Side-chain replacements in a nanobody designed against a DUF503 protein

The target was a bacterial DUF503 domain-containing protein.

Target sequence: MIIGTLIMSIHIPASESLKGKRAVLRSPLTRTRNSFNVSIAEVDHLDKWQRATIGVACVNTDQKHANATLDKVVELWNRESDLQILDYDISLETIGLEWS

Starting nanobody, numbered sequentially along its chain: QVQLQESGGGLVQAGGSLRLSCAASGNADNINRMGWYRQAPGKERELVASILRAGITNYADSVKGRFTISRDNAKNTVYLQMNSLKPEDTAVYYCAATLRGRYSFFGDREEAYQYWGQGTQVTVSS

Predicted structure:
Amino acid sequence: MIIGTLIMSIHIPASESLKGKRAVLRSPLTRTRNSFNVSIAEVDHLDKWQRATIGVACVNTDQKHANATLDKVVELWNRESDLQILDYDISLETIGLEWS
Amino acid sequence: QVQLQESGGGLVQAGGSLRLSCAASGNADNINRMGWYRQAPGKERELVASILRAGITNYADSVKGRFTISRDNAKNTVYLQMNSLKPEDTAVYYCAATLRGRYSFFGDREEAYQYWGQGTQVTVSS
Repeated sequence: MIIGTLIMSIHIPASESLKGKRAVLRSPLTRTRNSFNVSIAEVDHLDKWQRATIGVACVNTDQKHANATLDKVVELWNRESDLQILDYDISLETIGLEWS
Repeated sequence: QVQLQESGGGLVQAGGSLRLSCAASGNADNINRMGWYRQAPGKERELVASILRAGITNYADSVKGRFTISRDNAKNTVYLQMNSLKPEDTAVYYCAATLRGRYSFFGDREEAYQYWGQGTQVTVSS
């Protein structure tokens, strides 16, 4: 079993409030949930007007597929004009299954 | 295991250009961040530029506008195009990389880079 995670550090330069930040984040969050079999949420900098940390997680049986899915999530967010990805990291963990 | 091999160093006149290459092999498909560091004689090693797999770049202030980092993910190769070279750019240039599965909360901090090349000499004559 493969668990894939992605953390994205986001800057929202034109945001002047938490409401403005949430409005910018709403579309890419919704499109990510609709386009990929992943869990996604804002996980840090919740009280910052111009910053967000986005966490993504997926379960897969194939390491290459998990990498490809998370890379496509990054591509989706990287195309957003109203925000900038400052940094991101992807982690893959293999969990052994023992049934005996 | 990742192996990094630099190339493209050499001697050049001030105002000239060089292009460094760094080819990654081994478990290179899992490389997330690649970068170039340099160390001049008697100085500490410093960041020059870095690039993430999605193309997000970072540059030291001293090289902004003169150096360009790029990446070919299919070849697991990173390039450093160095234009308008100055004598102060003289150093050994090292390629470095981080793997996926290593969270780098420090961005481009040297401590986050797990794999390093042997270095290539760049000498800029006046």

Every structure and every change in binding described here came from computation, not from measurement.

The predicted effect of Ile56Thr + Tyr103Phe on binding was strongly negative. In the starting design, the first incumbent, Ile56 of the binder's CDR2 packed against target Ile85 and Tyr88, while Tyr103 in CDR3 made no stable contact. The mutant could not be placed reliably on the target. Threonine is smaller and more polar than isoleucine and may have suited that hydrophobic patch poorly, but the two replacements were not tested apart.

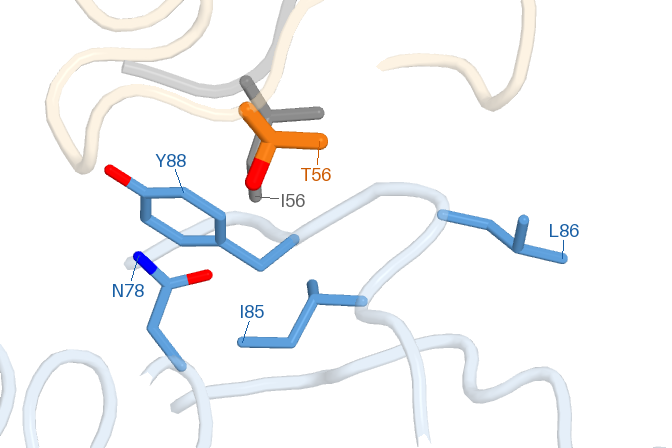
Ile56Thr near target Asn78, Ile85, Leu86 and Tyr88, with the old side chain gray, the new one orange and target residues blue. Only one of the repeated predictions is pictured each time, with dashes for its possible hydrogen bonds; the text goes by what most predictions agree on, which may be fewer bonds.

In comparison to the incumbent, the binder carrying Ile56Leu alone showed a loss of predicted affinity. The packing on target Ile85 and Tyr88 gave way to an uncertain binding mode. Leucine is as large and as hydrophobic as isoleucine but branches one carbon farther from the backbone, which suggested that shape mattered here.

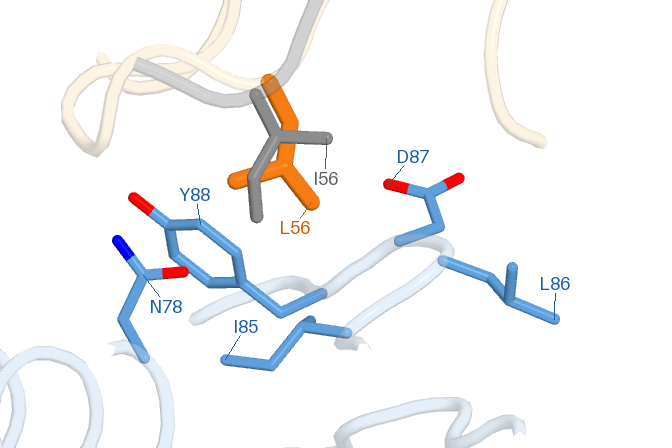
Ile56Leu beside target Ile85, Asp87 and Tyr88.

With Leu52Thr + Arg53Pro, both in CDR2, the modelled interaction was heavily disfavoured. Leu52 had rested on target Asp87 and Tyr88, and Arg53 had formed a salt bridge to Asp71 on a target helix. No dependable complex emerged. Threonine offers less nonpolar surface, while proline removes the charge and constrains the backbone, so either could have been responsible.

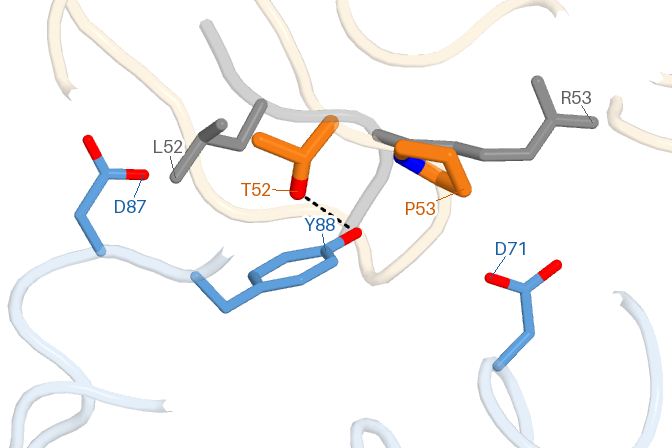
Leu52Thr + Arg53Pro with target Asp71, Asp87 and Tyr88.

Judged against the incumbent, Tyr103Gln + Ser104His in CDR3 conferred improved predicted binding. Where Tyr103 had found no lasting partner, glutamine grazed target Asp89 and Ser91. Ser104 had only brushed Asp87 and Asp89, whereas histidine hydrogen-bonded to target Thr5 and to both the side chain and backbone of Asp89, and packed against Thr5, Leu6, Ile7, Asp89, Ile90 and Ser91. Binder Asn32, Gly101 and Arg102 also gained hydrogen bonds, to target Ile90, Leu92 and Ser91 respectively.

Histidine combines a flat ring with polar nitrogens, a plausible match for this mixed strand surface, although its share of the gain was not isolated. Both replacements were carried forward in the new incumbent.

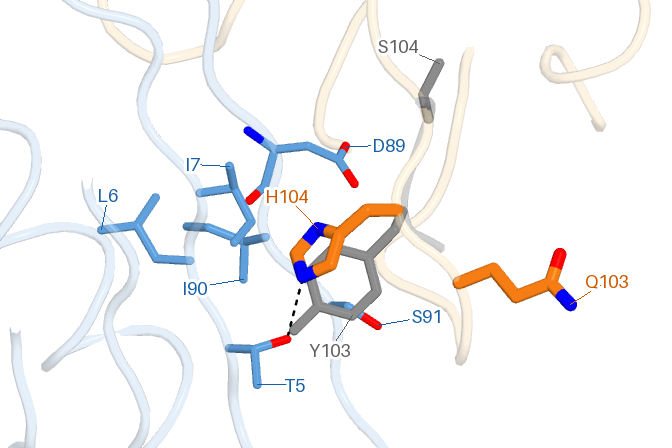
Tyr103Gln + Ser104His near target Thr5, Ile7, Asp89 and Ser91, with the old binder laid onto the new pose.

Asn32Met + His104Met, when compared with this incumbent, produced looser computed binding. Asn32 in CDR1 had hydrogen-bonded to target Asp89 and the backbone of Ile90; methionine merely packed on Tyr88. Met104 kept only a faint contact with Asp89. Binder Asn30 lost its hydrogen bond to target Asn67, and Gly101 traded its bonds to Ser91 and Leu92 for one to Ile90. A methionine side chain has no hydrogen-bond donor, which probably counted against the pair.

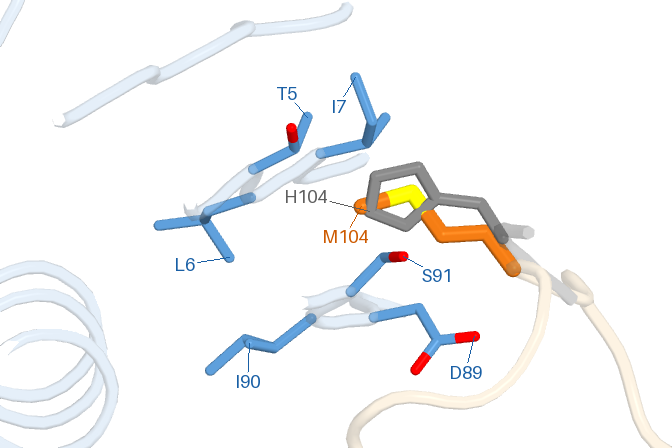
His104Met among target Thr5, Ile7, Asp89 and Ser91.

After Asn32Tyr + Ile56Tyr, the binder was expected to bind far more loosely, and its position on the target became unresolved. Bulky rings had replaced both the compact amide bonded to target Asp89 and Ile90 and the branched chain lying on Ile85 and Tyr88. Crowding at either site was a possible cause.

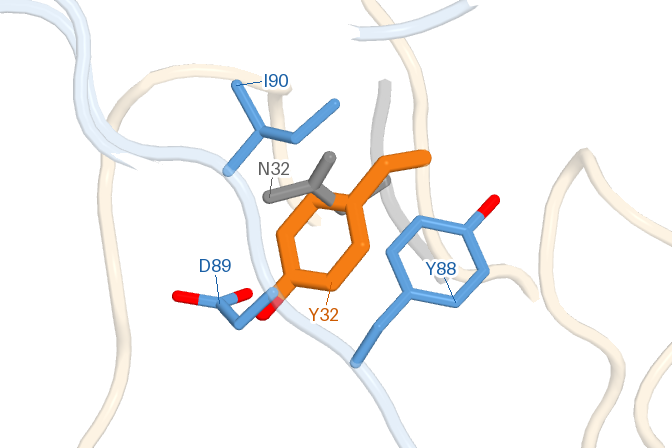
Asn32Tyr near target Tyr88, Asp89 and Ile90, with the mutant laid onto the earlier design's pose.

The computed effect of Asn32Ala + Ala54His was sharply negative. Ala54 in CDR2 had packed on target Tyr88 while its backbone hydrogen-bonded to Tyr88 and to helix residue Asn78. The mutant had no trustworthy pose. Histidine may have been too large for so close an approach, but alanine at 32 also removed the amide that had bonded to Asp89 and Ile90.

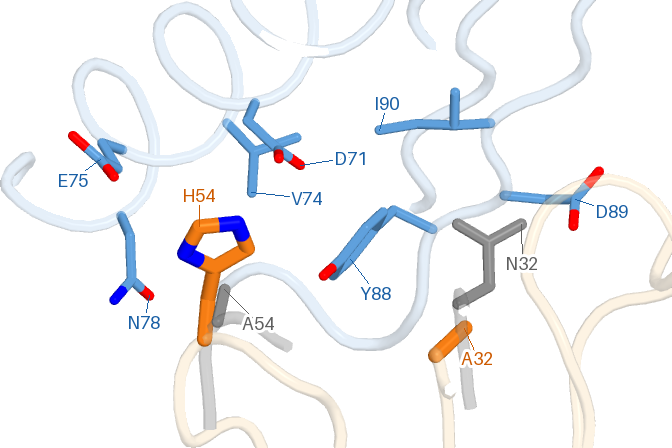
Asn32Ala + Ala54His with target Asn78, Tyr88, Asp89 and Ile90.

Relative to the incumbent, the binder carrying Leu52Phe showed a large loss of predicted affinity. Phenylalanine packed on target Asp87 and Tyr88 as leucine had, but the binder shifted. Its Asn32 left Asp89 and Ile90 for the backbone of Tyr88, Asn30 lost Asn67, Ile56 reached Asn78, and Gly101 gained a backbone bond to Asp89. The larger ring may have fitted poorly, though these exchanges did not by themselves explain the size of the loss.

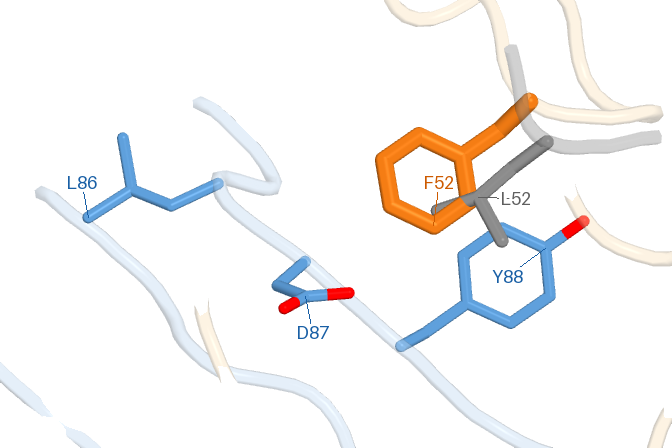
Leu52Phe beside target Leu86, Asp87 and Tyr88.

Under Arg33Tyr + Arg100Tyr, interaction with the target was predicted to be strongly disfavoured. Arg33 in CDR1 had formed a salt bridge with target Asp87. Arg100 in CDR3 had formed one with Asp71, hydrogen-bonded to Asn67 and packed against Asn67, Ile90 and Leu92. Neutral tyrosines cannot supply these charge pairs, a likely reason why no convincing complex was found.

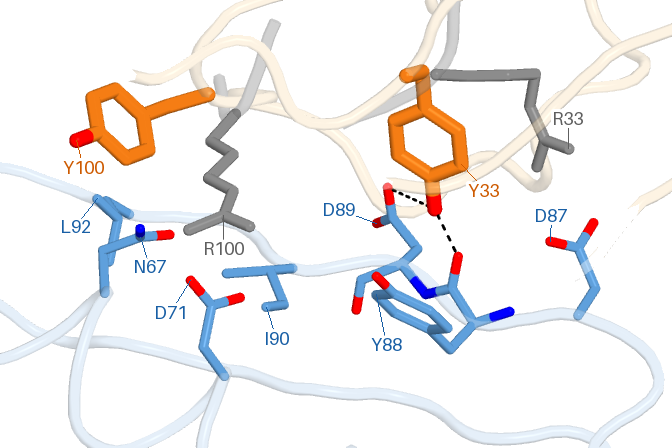
Arg33Tyr + Arg100Tyr with target Asn67, Asp71, Asp87 and Ile90.

Set against the incumbent, Arg53Leu conferred diminished binding in the model. Arg53, salt-bridged in the starting design, now only skimmed target Asp71 and Tyr88, and leucine did the same. Elsewhere, binder Asn32 lost its hydrogen bond to the Ile90 backbone. The local contacts explained little, although a positive charge near Asp71 may have helped even at a distance.

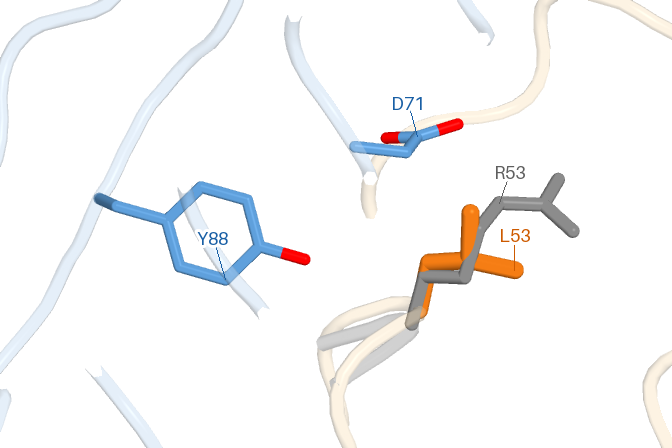
Arg53Leu near target Asp71 and Tyr88.

Leu52Ile produced much looser predicted binding than the incumbent. Leucine had lain against target Asp87 and Tyr88, but its isomer left the binder without a well-defined placement. Since phenylalanine and the threonine-containing pair had also fared badly, the position seemed to need leucine's particular shape, with hydrophobicity alone being insufficient.

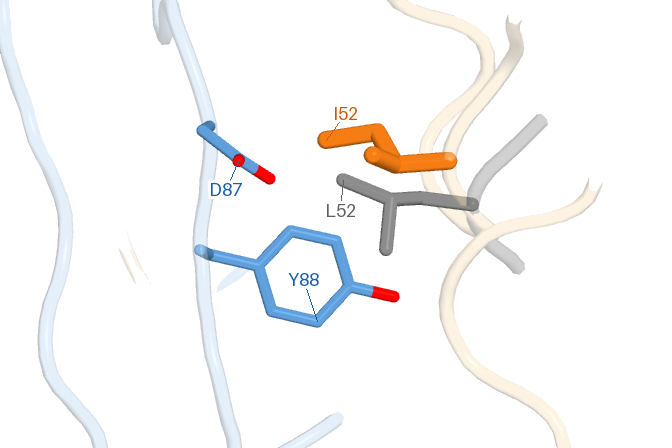
Leu52Ile beside target Asp87 and Tyr88.

After Phe105Tyr, the binder was predicted to bind about as before, and the incumbent stayed. This CDR3 residue hydrogen-bonded to target Asp89 through its backbone in both designs. An added ring hydroxyl leaves the main chain intact, which probably explained the tolerance.

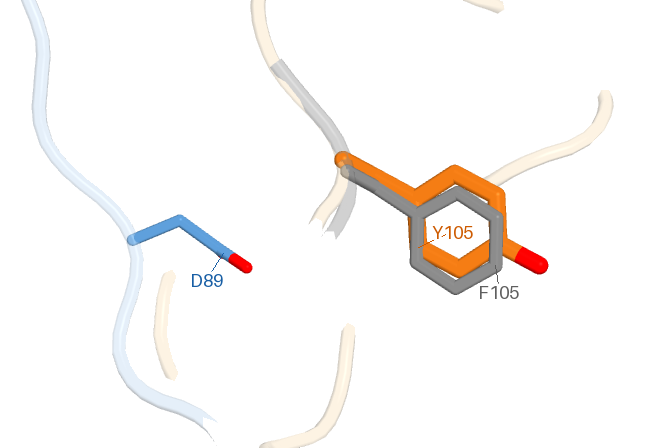
Phe105Tyr with target Asp89.

The modelled effect of Arg33Tyr on its own was negative. The salt bridge to target Asp87 became a hydrogen bond, and binder Leu52 no longer packed on that aspartate. A neutral donor was apparently an incomplete substitute for a positive charge. The loss was milder than with Arg33Tyr + Arg100Tyr, implying that replacing Arg100 had carried a cost of its own.

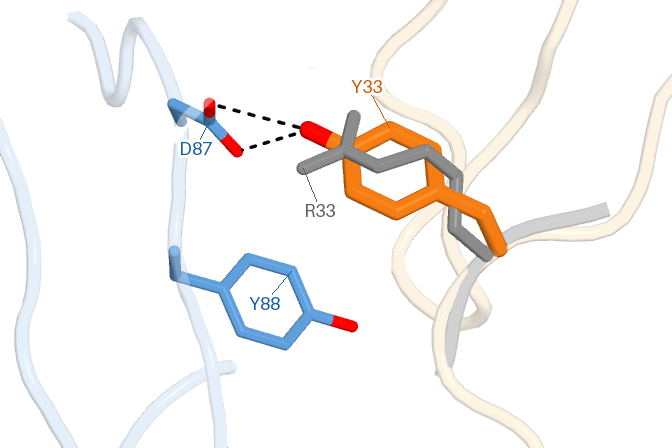
Arg33Tyr beside target Asp87 and Tyr88.

In comparison to the incumbent, the binder carrying Phe105Arg showed essentially no change in predicted affinity and was not kept. The backbone hydrogen bond to target Asp89 persisted, and the new charge formed no salt bridge. In this pose, the side chain at 105 appeared to matter little.

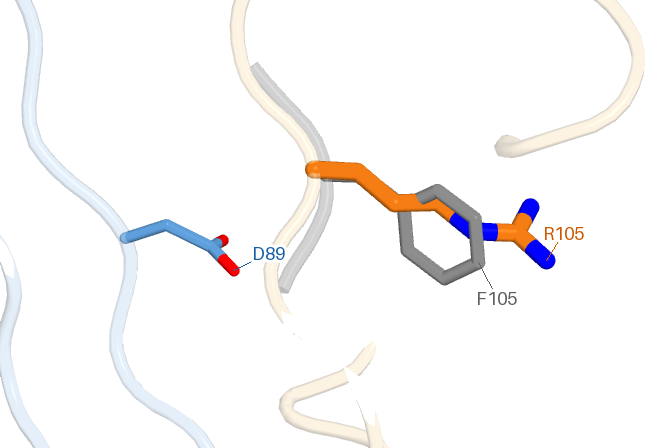
Phe105Arg with target Asp89.

With Gly101Pro, the computed interaction was severely disfavoured. The backbone of this CDR3 glycine had hydrogen-bonded to target Ser91 and to the backbone of Leu92, and the mutant had no credible binding mode. Proline lacks an amide hydrogen and cannot adopt many of glycine's conformations, so it probably prevented the loop from lying along the target strand.

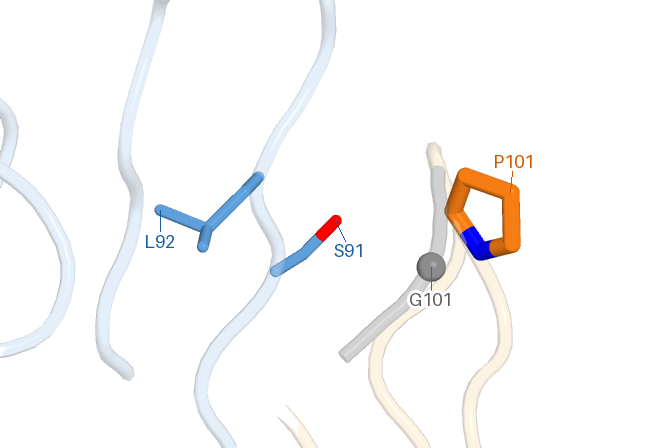
Gly101Pro near target Ser91 and Leu92.

Judged against the incumbent, Ala54Val + Arg100Gly conferred greatly diminished predicted binding, again without a reliable pose. Valine added bulk where Ala54 had approached target Asn78 and Tyr88. Glycine removed the entire side chain that had reached Asn67, Asp71, Ile90 and Leu92. The result agreed with the earlier losses involving both positions but could not apportion the damage.

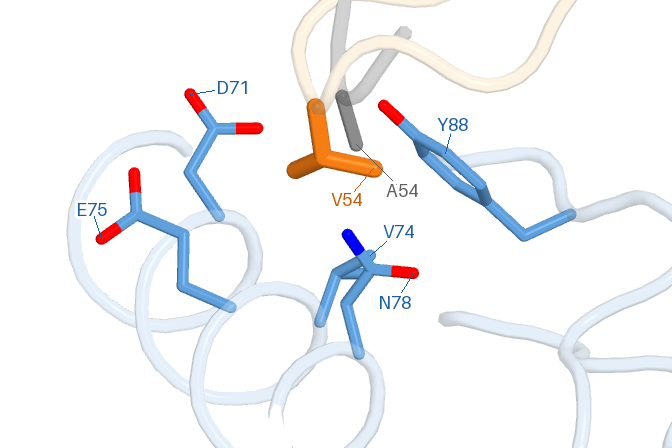
Ala54Val among target Val74, Asn78 and Tyr88.

Phe106Ser in CDR3, when compared with the incumbent, produced tighter predicted binding and was kept. Phenylalanine had packed on target Ile7 and Asp89; serine instead hydrogen-bonded through its backbone to Asp87, and the binder shifted. Its Asn32 exchanged Asp89 and Ile90 for the Tyr88 backbone, Asn30 lost Asn67, Ile56 gained packing on Asn78, and Gly101 bonded to Asp89.

Those same exchanges had accompanied the loss with Leu52Phe, so the explanation more likely lay within CDR3. There, His104 no longer made a steady contact, but Phe105 now packed against target Ile7, Met8, Ser9, Thr53, Asp87 and Tyr88, and the backbone of Gly107 bonded to Asp87. Removing one ring may have let its neighbour settle onto the target's strands.

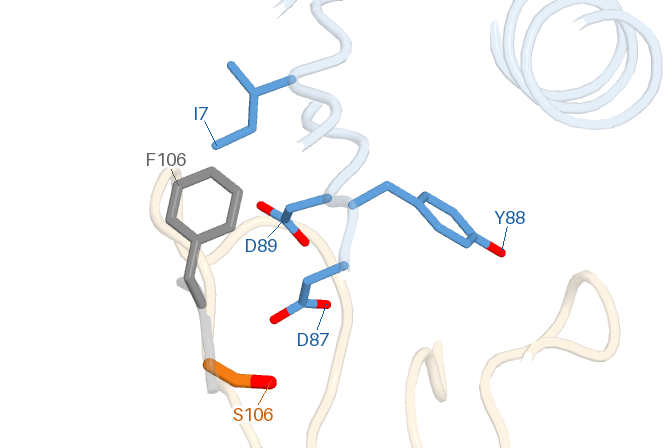
Phe106Ser near target Ile7, Asp87, Tyr88 and Asp89.

The best design overall therefore carried Tyr103Gln + Ser104His + Phe106Ser. It had a confidently modelled interface and was predicted to bind far better than the starting nanobody.

Final sequence: QVQLQESGGGLVQAGGSLRLSCAASGNADNINRMGWYRQAPGKERELVASILRAGITNYADSVKGRFTISRDNAKNTVYLQMNSLKPEDTAVYYCAATLRGRQHFSGDREEAYQYWGQGTQVTVSS

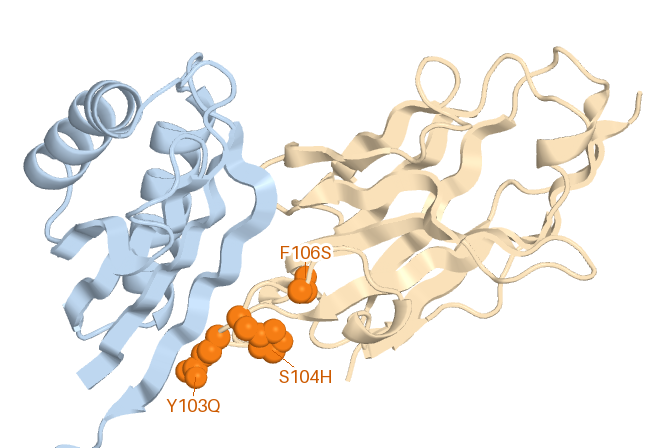
The whole final complex, with the target pale blue, the binder pale orange and the side chains that differ from the start as orange spheres.

Taken together, the predictions favoured a binder that followed the target strand from Ile85 to Ser91 while reaching helix residues Asn67, Asp71 and Asn78. Arginines at binder positions 33 and 100 answered target Asp87 and Asp71, and arginine was also preferred to leucine at 53. Around target Tyr88, the favoured set was leucine at 52, a small alanine at 54 and isoleucine at 56, with Asn32 bonding to the target backbone, though positions 32 and 54 were only ever changed in pairs.

In CDR3, the predictions favoured a backbone free to hydrogen-bond with target Asp87, Asp89 and Ile90, with glycine at 101 and a small serine at 106. Gln103, which ended up bonded to Asp89 and Ser91, was supported only jointly with His104. Phe105 supplied broad aromatic packing in the final pose, so its earlier tolerance of replacement could not be assumed to hold. The changes to avoid were removing the positive charges, putting proline at 101, and enlarging or reshaping the side chains around target Tyr88, where even exchanging leucine and isoleucine weakened predicted binding.